Designing a minibinder against a PTS EIIB type-3 domain protein

The target is a PTS EIIB type-3 domain-containing protein from the Bacillus cereus group.

Target sequence: MSQENNISSVISKNLETANILVVGGHNIWHERIKNNLPNALTLSQGENNIDSHSIRNMDIICVETTFMNHPVYNKIKKLNIDIPIVYTKVQQDVDDLLLELSKLV

Starting binder sequence: SNPYSIEELKRMMMQLSARMLRLFELLNEVQDNPTGDAPVKIARIYQALQRIKNMLEALFMMLERKRAEEAQQ

This is the structural model for those sequences.
């Protein structure tokens, strides 16, 4: 097991109890996200079935901007919530995203 | 085979993503303040968005293949 896998596993464990919503992205990227954050709720581009109550119950919202889910993002903006929003891109390293998320829990 | 580096692929995707965002902003402006040619403008914007989405899909697949190749080293 590489040192990088051990670091990612520790970061993912610290995030396991957080309610994380992941909006947008690509199916291949979502597999990588779910391997590191198995309990995160993911809404790919085109999946917009989420109500305001569910959004307000999240601890962190992660918005992917390369394959953006515009309807859900617009809904989140309209709710004017205090929940932290982290922006990411599928081309960026997932370990960088996990580190940023870990700072918010 | 893929001639681009991982960093070149990332840069190309970031440039296309920025263009896509600007097109969505333009789409919102046209929809909010329509002129008589709004249907033609909207159609052209959707065509441009679809072309960019197709290019991003191809670049992402290239990036993922390049990452897999480097992991095999």
């Amino acid at each position: 097991m590489s040192q990088e896998n051990n670091i990612s596993s520790v970061i993912s464990k610290n995030l396991e109890t957080a309610n994380i919503l992941v909006v947008g992205g690509h199916n291949i990227w979502h597999e990588r996200i779910k391997n590191n954050l198995p309990n995160a709720l993911t809404l790919s581009q085109g999946e917009n079935n989420i109500d305001s109550h569910s959004i307000r119950n999240m601890d962190i919202i992660c918005v992917e901007t390369t394959f953006m889910n515009h309807p859900v993002y617009n809904k989140i903006k309209k709710l004017n919530i205090d929940i932290p929003i982290v922006y990411t891109k599928v081309q960026q390293d997932v370990d960088d995203l996990l580190l940023e998320l870990s700072k918010l829990v | 085979s893929n001639p681009y580096s991982i960093e070149e692929l990332k840069r190309m995707m970031m440039q296309l993503s920025a263009r896509m965002l600007r097109l969505f902003e333009l789409l919102n402006e046209v929809q909010d303040n329509p002129t008589g040619d709004a249907p033609v403008k909207i159609a052209r914007i959707y065509q441009a968005l679809q072309r960019i989405k197709n290019m991003l899909e191809a670049l992402f697949m290239m990036l993922e293949r390049k990452r897999a190749e480097e992991a095999q080293q």

All structures and outcomes below are computed, and none has been measured in an experiment.

In the starting binder, our first incumbent, M13 and F24 on helix 1 rest against target Q91 and H70, respectively. What is the binding outcome of M13R with F24Y? Predicted binding is greatly impaired. The variant has no reliable placement on the target, so contacts cannot tell us which change is responsible.

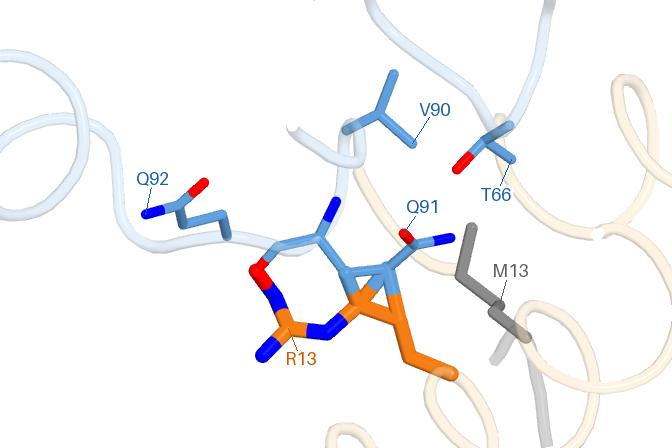
M13R near target T66, V90, Q91 and Q92, with the old side chain gray, the new one orange and target residues blue. Dashes in these pictures mark polar contacts in a single prediction; the discussion ignores those that don't recur across predictions.

At the same positions, where does M13R with F24L stand relative to the incumbent? It is predicted to fall far behind, again without a settled pose. The shared M13R comes under suspicion, perhaps for putting a charge where methionine packed, but it is never tried alone.

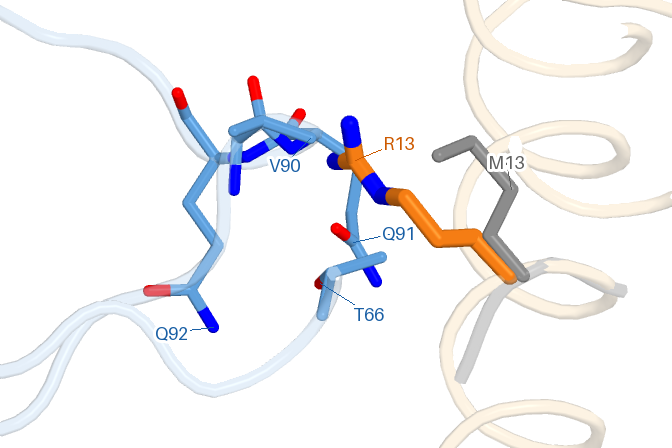
M13R overlaid on the earlier design's pose, beside target T66, V90, Q91 and Q92.

On helix 2, binder E64 forms a salt bridge with target R32. Does E64R, together with F24M beside target H70, hurt or help? It hurts predicted binding badly. No dependable complex emerges, though replacing an attractive charge pair with a repulsive one is a plausible cause.

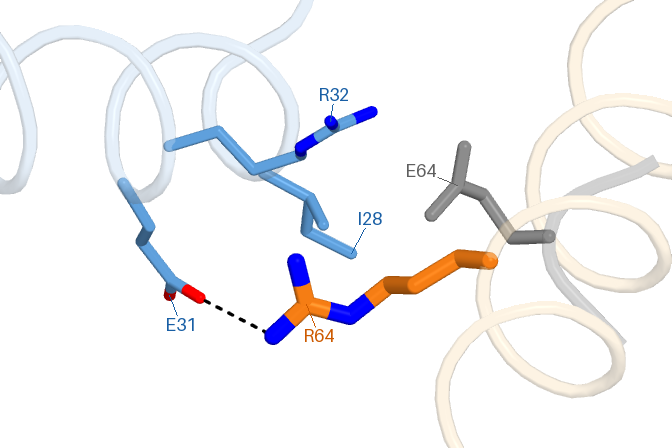
E64R with target I28, E31 and R32.

Binder S17 on helix 1 grazes target T66 and K89, while R67 on helix 2 hydrogen-bonds to the target's Q91 backbone, close to its like-charged R32. How would you characterise S17K with R67Y? Modelled binding is much weaker, and the pose is uncertain. Crowding at position 17 or loss of the backbone bond could outweigh any relief from repulsion.

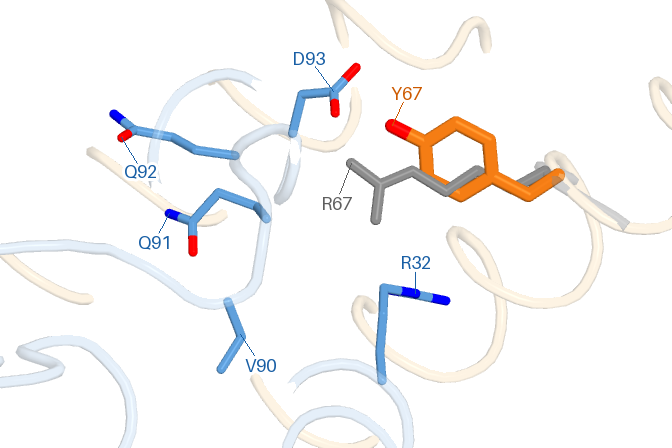
R67Y overlaid on the earlier design's pose, near target R32, Q91 and D93.

Binder M14 on helix 1 lies against target K89, and F24 against target H70. Where does M14N with F24Y place? It comes out far ahead in the prediction and becomes the incumbent. N14 hydrogen-bonds to target Q91, Y24 packs against target M68 as well as H70, and binder S17 gains a hydrogen bond to target T66. Better polar pairing and broader ring contact may both contribute, so neither change takes sole credit.

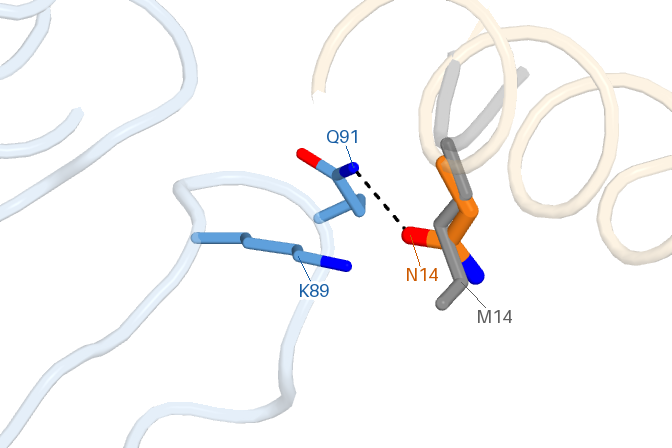
M14N with target K89 and Q91.

With binder S17 now bonded to target T66, does S17T hurt or help? Neither: predicted binding is about the same, and serine stays. Threonine keeps the bond and touches target T65, and binder M20 settles against target T66, but Y24 loses target M68. These shifts may cancel out.

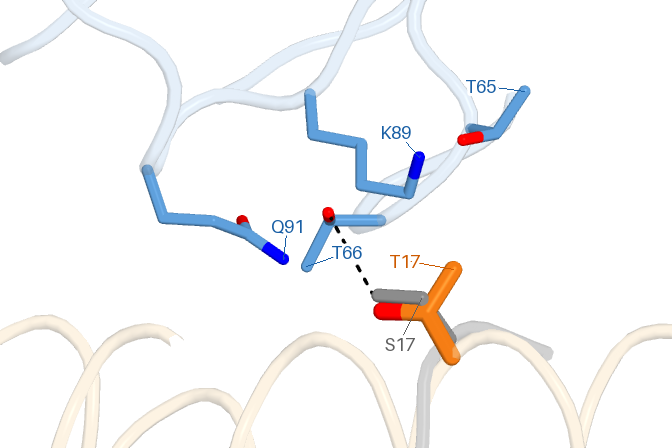
S17T among target T65, T66, K89 and Q91.

Binder Y24 contacts target M68 and H70, and L56 on helix 2 contacts target T66 and F67. What is the outcome of Y24W with L56I? Computed binding is impaired. W24 packs against and hydrogen-bonds to target H70, and binder K53 bonds to target Q45, but the changed residues lose target M68 and T66. The bulkier ring or the differently branched isoleucine may fit less closely.

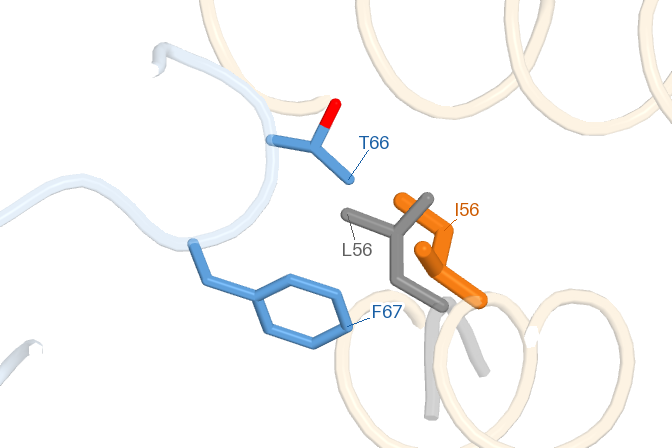
L56I beside target T66 and F67.

Binder E57 on helix 2 hydrogen-bonds to target H26. Where does E57N stand when paired with Y24L, which removes the ring lying on target M68 and H70? The prediction puts it behind the incumbent. N57 still bonds to target H26, but L24 makes no lasting contact and binder S17 loses its bond to target T66. Leucine probably lacks tyrosine's reach, although the lost charge at 57 could also matter.

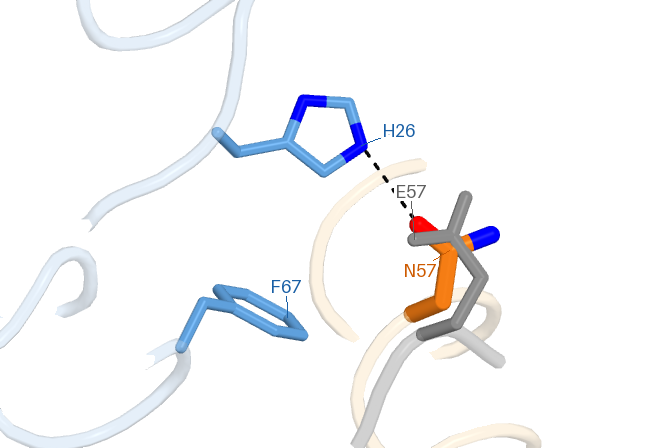
E57N beside target H26 and F67.

On helix 1, binder S17 bonds to target T66, which M20 only brushes. Does S17T with M20K hurt or help? It helps predicted binding, and both changes are carried forward. K20 hydrogen-bonds to the target's T65 backbone and lies along its T66, while T17 packs against both without serine's bond. Binder Y24 loses target M68, and F60 loses target I28. Since S17T alone is neutral, the gain points to M20K, at least alongside threonine, probably because lysine's long chain brings a donor to a backbone carbonyl.

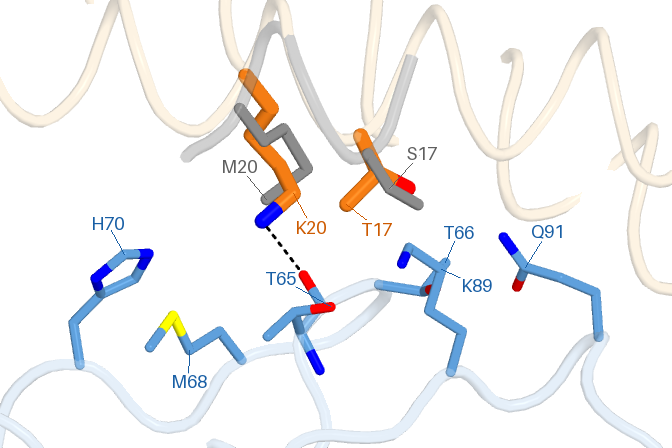
S17T and M20K with target T65, T66, M68, H70, K89 and Q91.

Binder F60 on helix 2 sits against target H26, F67 and V90. How would you characterise F60L? Predicted binding is impaired. Leucine touches the same residues, and binder K10 even gains a salt bridge to target D93, so the contacts alone do not explain the loss. An aromatic ring may fill this largely nonpolar site better.

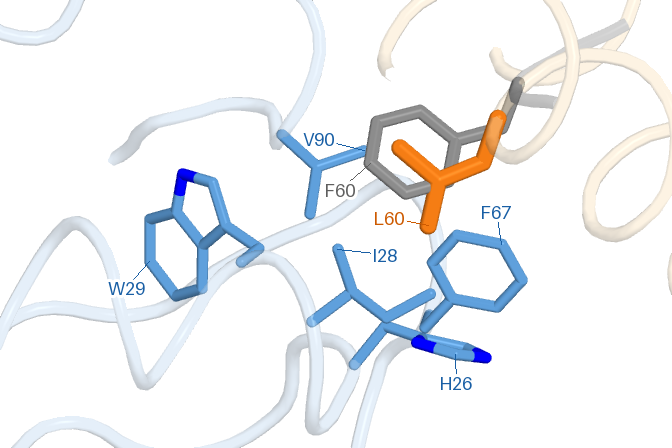
F60L among target H26, I28, W29, F67 and V90.

Where does E57R with F60N stand, replacing both the glutamate bonded to target H26 and that same ring? It is predicted to trail the incumbent by far, with no trustworthy pose. A small polar residue probably suits the site at 60 poorly, and the charge reversal at 57 may add to the cost.

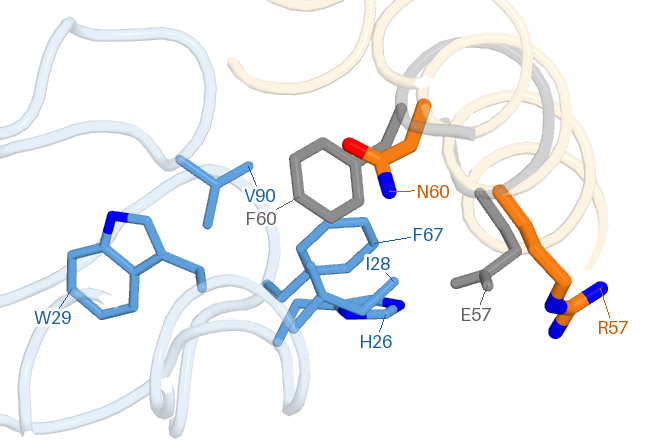
F60N and E57R overlaid on the earlier design's pose, near target H26, F67 and V90.

At those positions again, does E57H with F60L hurt or help? It hurts modelled binding severely. Yet H57 bonds to and packs against target H26, L60 keeps the ring's partners, and binder K10 and R67 gain salt bridges to target D93. The drop exceeds that of F60L alone, which suggests that glutamate offers something beyond a hydrogen bond, perhaps its combination of charge and reach.

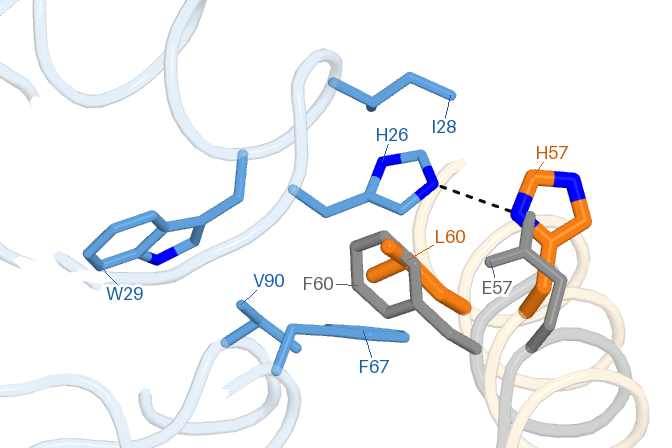
F60L and E57H with target H26, I28, W29, F67 and V90.

Binder E64 leans on target I28 and pairs with target R32, while R67 bonds to the target's Q91 backbone. What is the outcome of E64K with R67F? Predicted binding is greatly impaired, and no clear pose is found. As with E64R, a positive charge facing target R32 is a likely liability, though phenylalanine also cannot supply arginine's hydrogen bond.

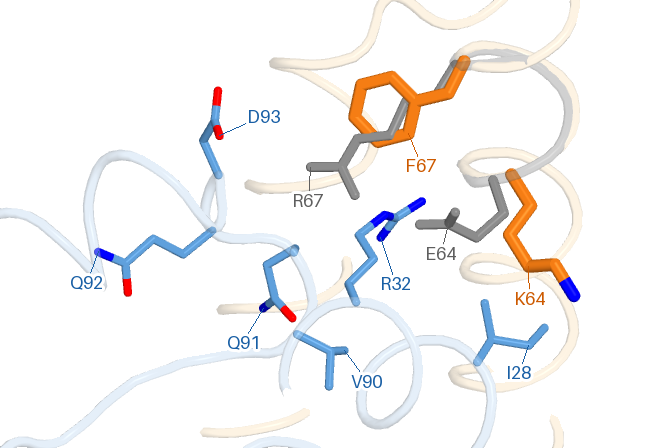
R67F and E64K overlaid on the earlier design's pose, near target I28, R32, Q91 and D93.

Binder Q72, at the end of helix 2, has no persistent contact with the target. Where does Q72A stand? It is predicted to be ahead and becomes the incumbent. Alanine makes no steady contact either, but binder K10 and R67 gain salt bridges to target D93. The effect seems indirect, possibly through alanine's preference for helices. Those bridges also appear in a losing variant, so they do not guarantee a gain.

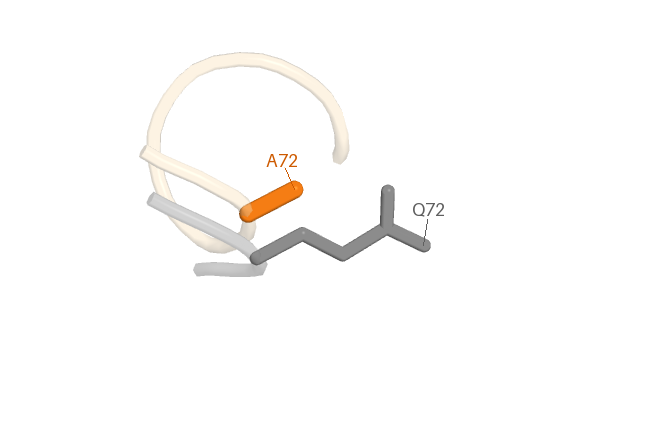
Q72A, with no target residue close enough to be drawn.

Binder K10 on helix 1 touches target Q91 and pairs with target D93, while L56 rests on target T66 and F67. Does K10A with L56N hurt or help? It hurts computed binding greatly. Both new residues keep their packing partners, but neither position 10 nor binder R67 now bridges to target D93. Lost charge pairing and a polar amide against target F67 are both plausible causes.

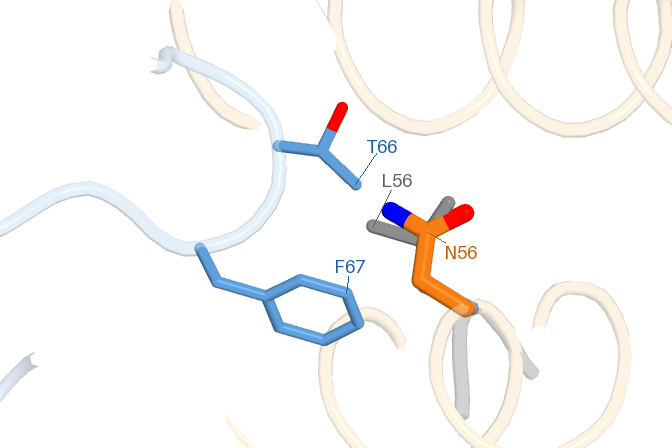
L56N beside target T66 and F67.

Binder N14 hydrogen-bonds to target Q91, and E57 to target H26. How would you characterise N14Q with E57D? Predicted binding is much impaired. Q14 bonds to target K89 instead, while D57 keeps the bond to target H26 and touches target F67. Each change preserves the functional group, so side-chain length probably matters at one or both positions.

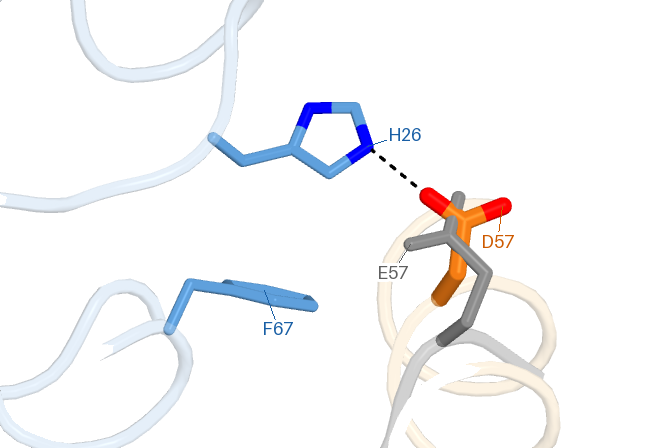
E57D beside target H26 and F67.

The best design carries M14N, S17T, M20K, F24Y and Q72A, and is predicted to bind far better than the start. Its sequence is: SNPYSIEELKRMMNQLTARKLRLYELLNEVQDNPTGDAPVKIARIYQALQRIKNMLEALFMMLERKRAEEAAQ

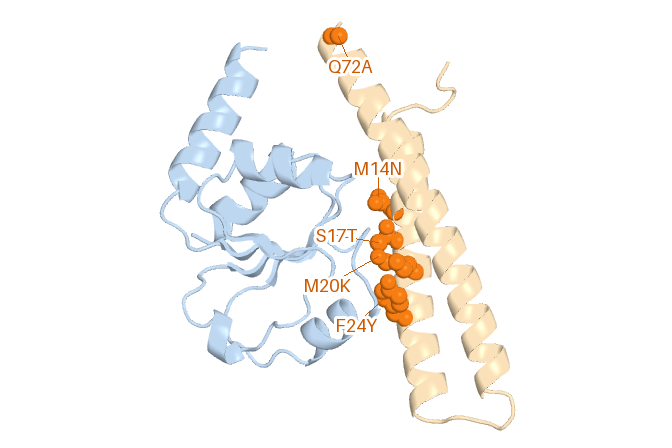
The whole final complex, with the target pale blue, the binder pale orange and side chains that differ from the start as orange spheres.

On binder helix 1, the predictions favor polar side chains of suitable reach: K10 for target D93, N14 for target Q91, and K20 for the target backbone at T65, T66 and M68, with a small serine or threonine at 17. In the confidently modelled final complex, binder Y24 bonds to the target backbone at M68 and H70 and packs against target N69, H70 and Y73. Binder L21, E25, L27 and N28 extend that patch, though no variant tests them.

On helix 2, the predictions favor leucine at 56 and an aromatic ring at 60 around target F67, glutamates at 57 and 64 for target H26 and R32, and arginine at 67 for target Q91 and D93. They disfavor shrinking F60 to leucine. On the less certain evidence of paired changes, they also disfavor positive charge at binder positions 13, 17, 57 or 64, polar residues at 56 or 60, and substitutes for N14, Y24 or E57, even close chemical relatives.